Target, diphthamide biosynthesis protein 3: MAYILEDYDEVDIEQMEYSKGKGIFTYPCPCGDRFEISIEELLNGEEIATCPSCSLIIKVNYLPEDLDKYALIQEEISVQSIFGV

Starting antibody Fv, numbered sequentially along each chain: VH: EVQLQESGPSLVKPSQTLSLTCSVTGDSVSSIAWSWIRKFPGNKLEYMGYINMNGNTNYHPSLKSRISITRDTSKNQYYLQLNSVTTEDTATYYCASGPLAVWGAGTTVTVSS VL: DIVLTQSPATLSVTPGDSVSLSCRASQSVGQKLHWYQQKSHESPRLLIKYVSIRESGIPSRFSGSGSGTDFTLSINSVETEDFGMYFCQQRSSSPSTFGGGTKLEIK

Predicted starting complex, target first:
């Protein structure tokens, strides 16, 4: 899959901050807020983190095995899985 | 590169279980999430549910009591089972990658006596 | 469930015309709005993801815009191969839902 890189940046998942309580990865947005993508979204094959305050986006680069250590956290505390049903 | 193909019966009787198979080539069935979508007569699309990389599932609430999505990594396939079908389940059924970038060709299932 | 209302239901145009298709959400979906094309006897094809990102292989005459609840798919200079159904989809809230579609047909 090819992206038009001139419209948005790519970020490796290890550059993102993970919030264990919320199950989300975040990264600084130029608007002053943070891009967000959840572990559930990544497990579903999503690659785009969106900003809750503006229309900017970033592509998150990761391999399936990068998610392994985070997948168990989703099953331990699952407020987010309840809302995903 | 990734290709999906649905297979299963084209005719199912009311009250029976509809069982469909999606065969995946070009990627492992365990490496990303996989979805089932159906299109009713009249061009209405319904997102039925998915199975994620961990094998966890998420189903449309209206189907939750009747639907099951499973996978078999050794065959590189995933499956739809829909129990207790009625004529309202008549539709074209598609398998697709989780973010719906790649779709199968679709299989039309008629539920009729 | 988030309802996506597409308008118009049918759009009759001549090749070369430029058109805009509307998708309106019953509540905000942020940027998690996607567009599909389905031609007769084919499966759906992803055109635009996340409002404005063209999928690989999609011609530049397709573009998307909008935010929140109001979204537009634009086709600049419609070609004969573009006729068919167009659907929007939200993946912001479970269950994911599709709009009712717009049929693009030859005048």
């Amino acid at each position: 899959m090819a992206y038009i890189l001139e419209d948005y940046d790519e970020v490796d998942i290890e550059q993102m901050e993970y919030s264990k309580g919320k199950g989300i990865f975040t990264y600084p947005c130029p608007c002053g807020d943070r891009f967000e993508i959840s572990i559930e979204e990544l497990l579903n094959g999503e690659e785009i983190a969106t900003c809750p305050s503006c229309s900017l986006i970033i592509k998150v680069n990761y391999l399936p095995e990068d998610l392994d250590k985070y997948a168990l956290i989703q099953e331990e505390i699952s407020v987010q899985s309840i809302f995903g049903v | 590169e990734v290709q999906l193909q649905e297979s299963g019966p084209s005719l199912v009787k009311p009250s029976q279980t509809l069982s469909l198979t999606c065969s995946v080539t070009g990627d492992s069935v365990s490496s990303i999430a996989w979805s089932w979508i159906r299109k009713f007569p009249g061009n209405k699309l319904e997102y039925m549910g998915y199975i994620n990389m961990n094998g966890n599932t998420n189903y449309h609430p209206s189907l939750k009591s009747r639907i099951s999505i499973t996978r078999d990594t050794s065959k590189n396939q995933y499956y739809l089972q829909l129990n207790s079908v009625t004529t309202e389940d008549t539709a074209t059924y598609y398998c697709a990658s989780g973010p719906l970038a790649v779709w199968g060709a679709g299989t039309t299932v008629t539920v009729s006596s | 469930d988030i309802v996506l209302t597409q308008s118009p239901a049918t759009l009759s145009v001549t090749p070369g015309d430029s058109v805009s298709l509307s998708c309106r959400a019953s509540q905000s979906v942020g940027q998690k709005l996607h567009w599909y094309q389905q031609k007769s006897h084919e499966s759906p094809r992803l055109l635009i993801k996340y409002v404005s990102i063209r999928e690989s292989g999609i011609p530049s005459r397709f573009s998307g815009s909008g935010s929140g609840t109001d979204f537009t798919l634009s086709i600049n200079s419609v070609e004969t191969e573009d006729f068919g159904m167009y659907f929007c989809q939200q993946r912001s809230s479970s269950p994911s839902t599709f709009g009712g579609g717009t049929k693009l047909e030859i005048k």

Every structure and change in binding described here came from a computer model's predictions, with nothing measured at the bench.

## Mutant 1

Light Tyr50Leu with light Ile53Val was predicted to bind far worse than the starting design. In CDR-L2, Tyr50 had hydrogen-bonded to target Glu46 and rested against target Ile48 and Thr50, while Ile53 met target Tyr8, Ile48 and Ile57. The mutant could not be placed reliably. Both replacements were smaller and leucine has no hydroxyl, but their effects could not be separated.

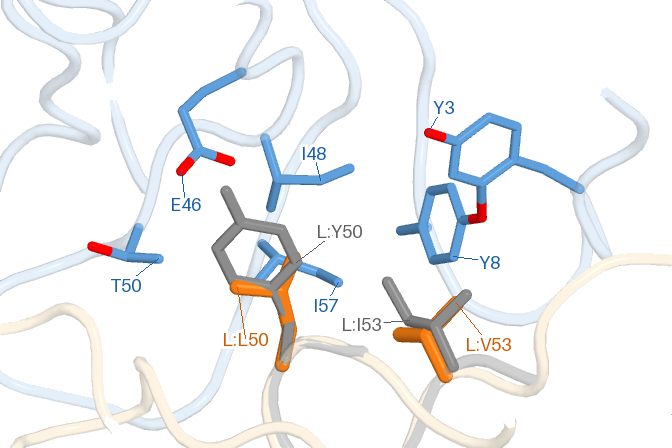
Light Tyr50Leu and Ile53Val overlaid on the earlier pose near target Tyr8, Glu46 and Ile48, with old side chains gray, new ones orange and target residues blue. Each close-up shows one of several predicted models, with close polar atoms joined by dashes; the text counts only contacts that most of the models share.

## Mutant 2

Light Arg91Asp, in CDR-L3, was far inferior by the score. The arginine had formed a salt bridge with target Glu46, and without it the model found no convincing pose. The likely reason was charge reversal, which would set two carboxylates against each other.

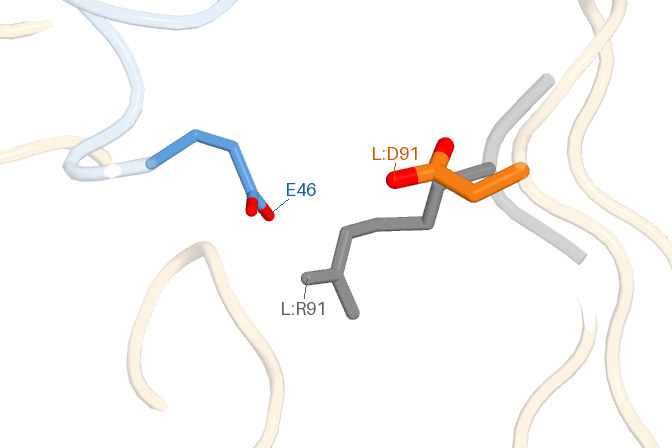
Light Arg91Asp with target Glu46.

## Mutant 3

With light Ser96His, also in CDR-L3, the antibody was predicted to bind better. Serine had made no consistent contact, whereas the larger histidine just reached target Asn44. So faint a touch did not fully explain the gain. This mutant became the working design.

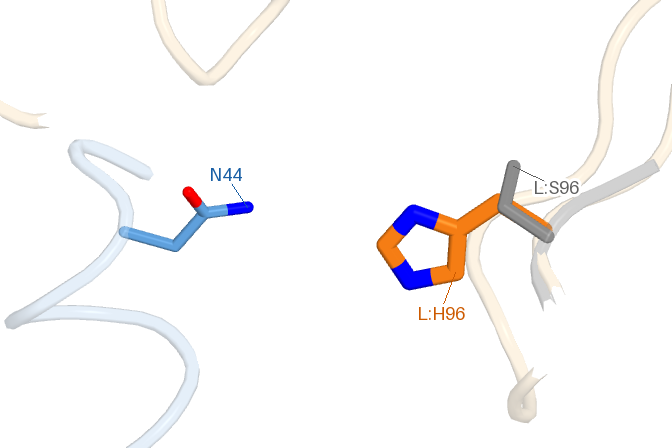
Light Ser96His with target Asn44.

## Mutant 4

Light Tyr50Trp was predicted to bind much worse than the working design, and it yielded no dependable pose. Tryptophan kept an aromatic ring, but it is bulkier and places its hydrogen-bond donor differently. Aromatic character alone apparently could not replace tyrosine's fit against target Glu46, Ile48 and Thr50.

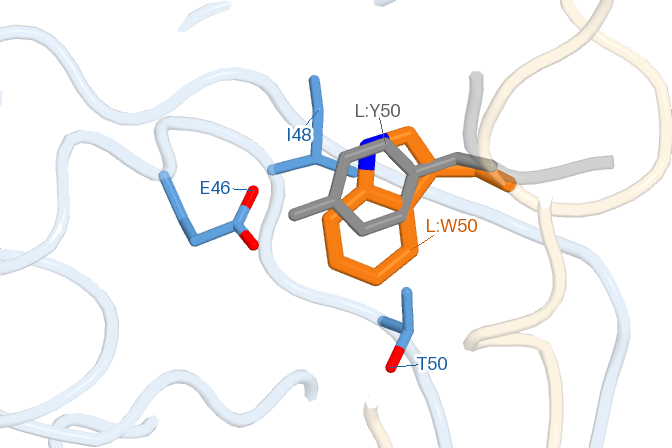
Light Tyr50Trp with target Glu46, Ile48 and Thr50.

## Mutant 5

Heavy Ile32Asn together with heavy Asn54Leu scored as superior. In CDR-H1, Ile32 had lacked any stable contact, and Asn32 only grazed target Gly45. In CDR-H2, Leu54 kept asparagine's contact with target Leu43 and added target Ala71, a plausible nonpolar match. Neither mutation could be credited alone, and both entered the working design.

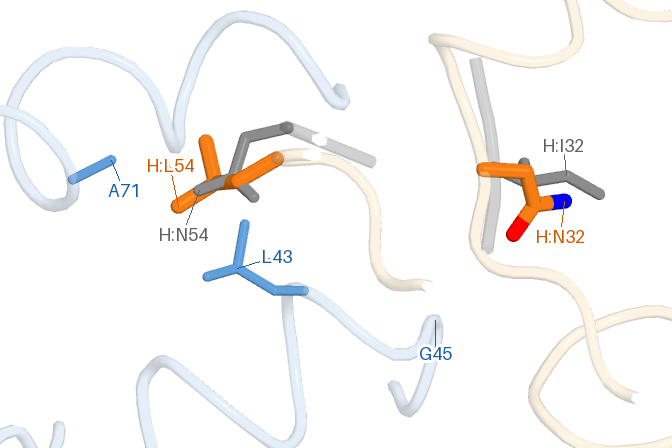
Heavy Ile32Asn and Asn54Leu with target Leu43, Gly45 and Ala71.

## Mutant 6

The pair heavy Ala33Gly and heavy Leu54Arg was predicted to bind better. Ala33 had leaned on target Asn44, while glycine merely brushed target Leu43, Asn44 and Gly45. Arg54 preserved the packing on target Leu43 and Ala71 and added salt bridges to target Asp68 and Glu75. Heavy Pro99 also gained contact with target Glu46.

Arginine's long stem and charged tip seemed well suited to a nonpolar patch bordered by acids, although the glycine may also have helped by making room. Both mutations were carried forward.

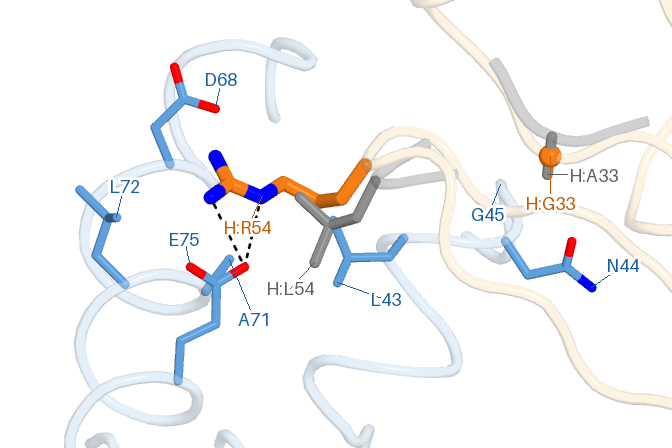
Heavy Ala33Gly and Leu54Arg with target Leu43, Asn44, Asp68, Ala71 and Glu75.

## Mutant 7

Heavy Tyr50Met, in CDR-H2, left the score essentially unchanged. Methionine still lay against target Asn44 but gave up tyrosine's packing and hydrogen bond with target Glu40, and heavy Asn52 lost its own bond to that glutamate. The Glu40 contacts therefore looked dispensable in this setting. The working design kept its tyrosine.

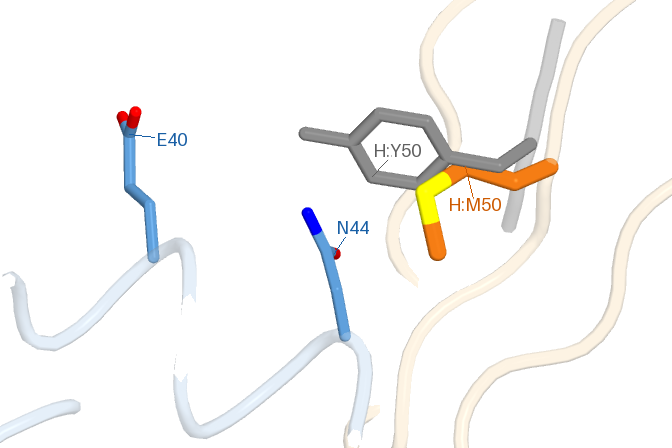
Heavy Tyr50Met with target Glu40 and Asn44.

## Mutant 8

Reverting with heavy Asn32Ile while adding heavy Gly98Arg gave a mutant predicted to bind worse. Asn32 had lightly touched target Leu43, Asn44 and Gly45, and isoleucine reached only Leu43. In CDR-H3, Gly98 had skimmed target Asn44, but arginine found no lasting partner. Heavy Met53 gained contact with target Leu67. These small shifts did not reveal which mutation was responsible, and both were dropped.

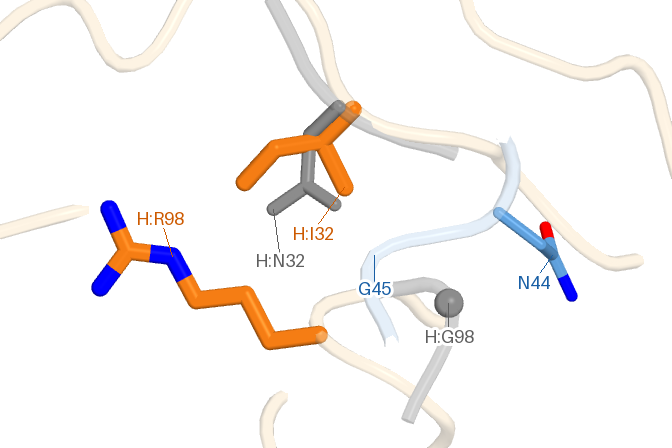
Heavy Asn32Ile and Gly98Arg with target Asn44 and Gly45.

## Mutant 9

On its own, heavy Gly98Leu was inferior by the score. Leucine pressed more fully against target Asn44 than glycine had, and heavy Tyr50 gained a hydrogen bond to that residue. However, heavy Tyr50 lost its packing on target Glu40, heavy Asn52 lost its bond to Glu40, and heavy Met53 lost a backbone-to-backbone hydrogen bond with target Leu43. The added side chain may have improved one local contact while unsettling CDR-H2.

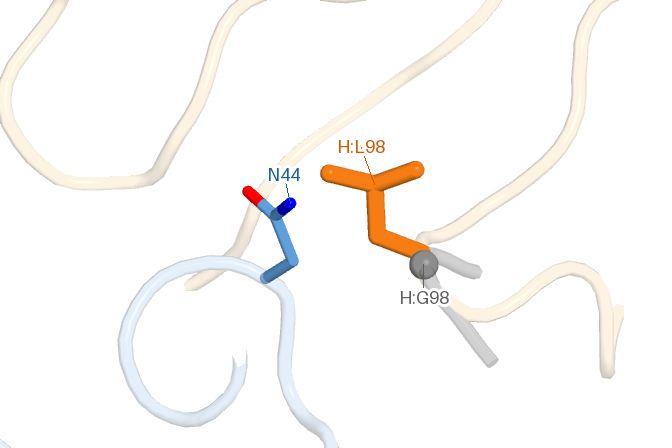
Heavy Gly98Leu with target Asn44.

## Mutant 10

Heavy Gly33Asn combined with heavy Tyr50Phe was predicted to bind far worse, with no trustworthy pose. Phenylalanine lacks the hydroxyl that had bonded to target Glu40, but methionine had been tolerated without it. Suspicion thus fell more on Asn33, which could have crowded target Leu43, Asn44 and Gly45, though it was not tested alone.

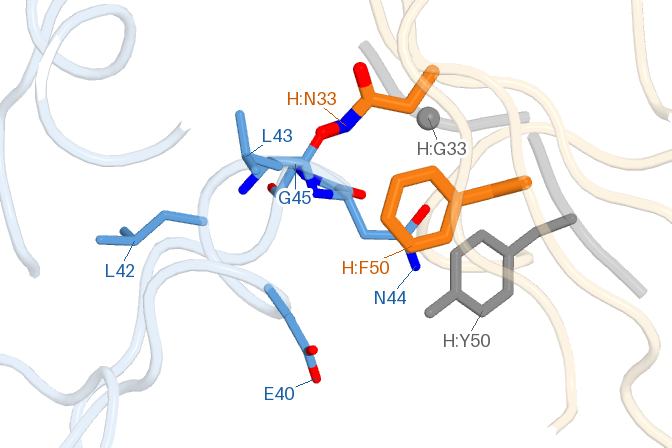
Heavy Gly33Asn and Tyr50Phe with target Glu40, Leu43, Asn44 and Gly45.

## Mutant 11

The score rated light Tyr50Arg with light Ile53Leu as greatly inferior, and the model could not settle on a complex. Arginine might in principle have paired with target Glu46, but it lacked the ring that had lain on target Ile48 and Thr50. Leucine also changed the shape presented to target Tyr8 and Ile57, so either mutation could have contributed.

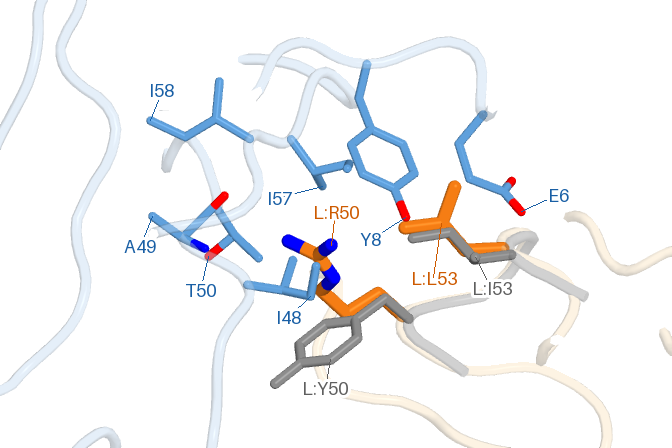
Light Tyr50Arg and Ile53Leu overlaid on the earlier pose near target Tyr8, Ile48, Thr50 and Ile57.

## Mutant 12

Heavy Gly33Leu plus light Arg91Asn was predicted to bind much worse. No reliable pose emerged. Leucine added bulk where glycine had sat beside target Leu43, Asn44 and Gly45, and neutral asparagine could not form arginine's salt bridge to target Glu46. Either change might have been enough.

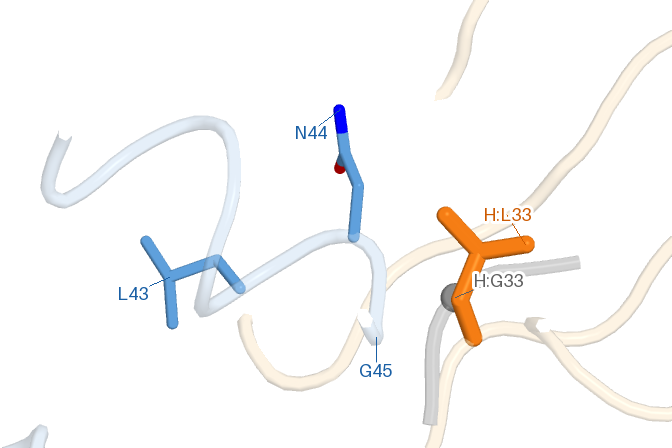
Heavy Gly33Leu with target Leu43, Asn44 and Gly45.

## Mutant 13

Light Tyr50Ile alone came out far inferior by the score, and its placement was uncertain. Isoleucine offered nonpolar surface for target Ile48, but neither a flat ring nor a donor for target Glu46. Taken with the tryptophan result, this suggested that the site depended on tyrosine's particular combination of shape and hydroxyl.

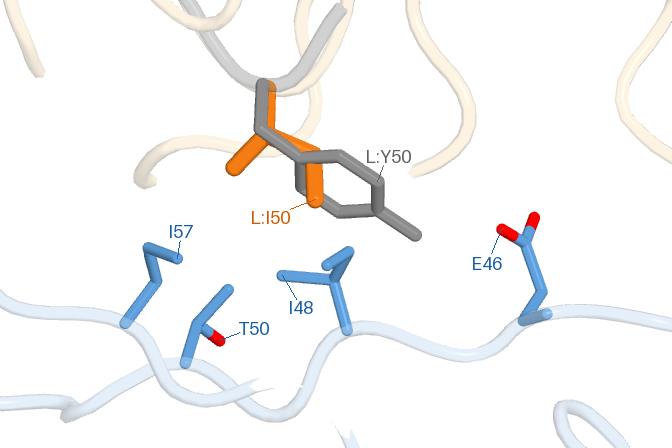
Light Tyr50Ile overlaid on the earlier pose near target Glu46, Ile48 and Thr50.

## Mutant 14

Heavy Gly98Asp with light Tyr50His was predicted to bind far worse. Asp98 turned glycine's faint touch on target Asn44 into packing and a hydrogen bond, but neighbouring heavy Pro99 lost contact with target Gly45 and Glu46. The shorter His50 kept target Ile48 while losing target Thr50 and the bond to Glu46. Both chains had thus given up contacts with Glu46, which probably outweighed the new bond.

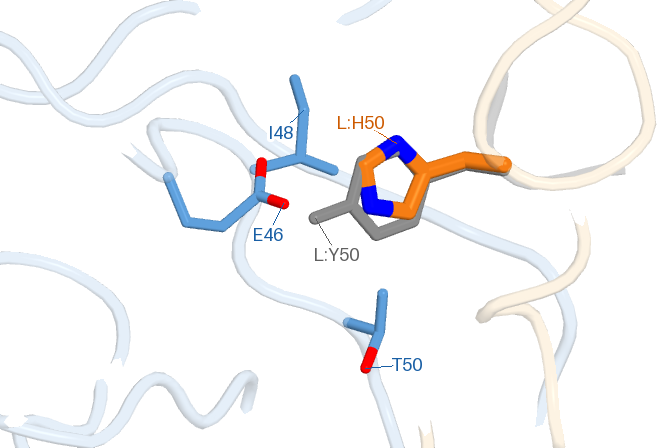
Light Tyr50His with target Glu46, Ile48 and Thr50.

## Mutant 15

Heavy Gly33Arg with heavy Arg54Asn was markedly inferior by the score and had no credible pose. Returning position 54 to asparagine removed the charge that had paired with target Asp68 and Glu75. Yet earlier designs had docked with Asn54, which pointed to crowding by Arg33 near target Leu43, Asn44 and Gly45 as a further, unproven cause.

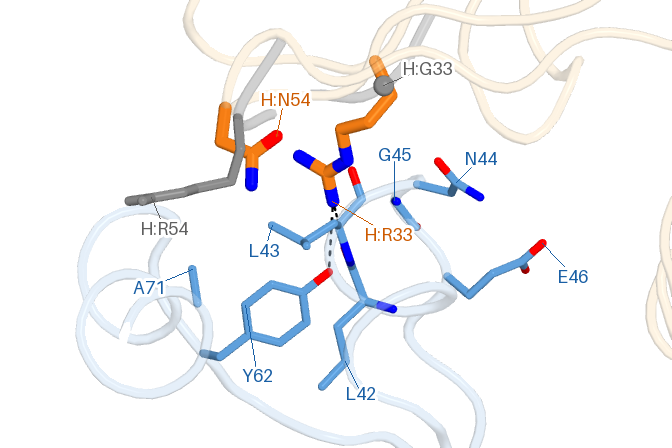
Heavy Gly33Arg and Arg54Asn with target Leu43, Asn44, Gly45 and Ala71.

## The final design

Mutant 6 was the best overall. It differed from the start by light Ser96His and heavy Ile32Asn, Ala33Gly and Asn54Arg. Its interface was modelled with confidence, and it was predicted to bind far better than the starting design.

Final sequences: VH: EVQLQESGPSLVKPSQTLSLTCSVTGDSVSSNGWSWIRKFPGNKLEYMGYINMRGNTNYHPSLKSRISITRDTSKNQYYLQLNSVTTEDTATYYCASGPLAVWGAGTTVTVSS VL: DIVLTQSPATLSVTPGDSVSLSCRASQSVGQKLHWYQQKSHESPRLLIKYVSIRESGIPSRFSGSGSGTDFTLSINSVETEDFGMYFCQQRSSSPHTFGGGTKLEIK

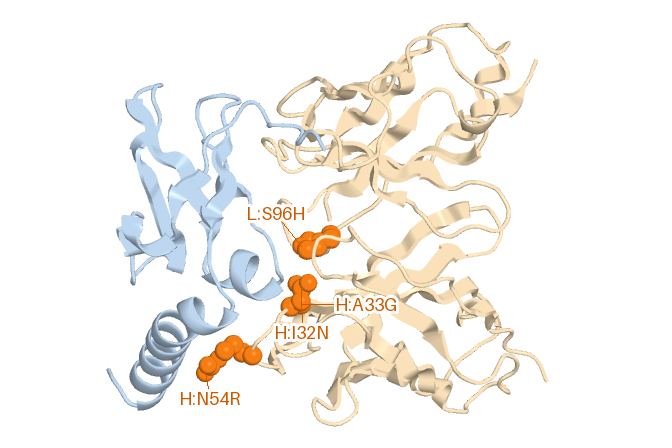
The final complex, with the target pale blue, the binder pale orange and side chains that differ from the start shown as orange spheres.

## What the target wanted

The predictions favored tyrosine at light 50 and arginine at light 91, both engaging target Glu46. Light Lys32 supplied another positive charge for target Glu41, and light Ile53 a nonpolar contact with target Tyr8 and Ile57, though neither was tested alone.

On the heavy chain, they favored arginine at 54, spanning target Leu43 and Ala71 to reach Asp68 and Glu75, while Met53 held the backbone of target Leu43. Near target Asn44 and Gly45, the preferred combination was glycine at heavy 33 and 98, asparagine at heavy 32 and histidine at light 96. Heavy 50 accepted either tyrosine or methionine.

The predictions argued against replacing light Tyr50, removing the positive charge at light 91 or enlarging heavy 98. Large side chains at heavy 33 also looked unfavorable, although they were only ever tried alongside another mutation.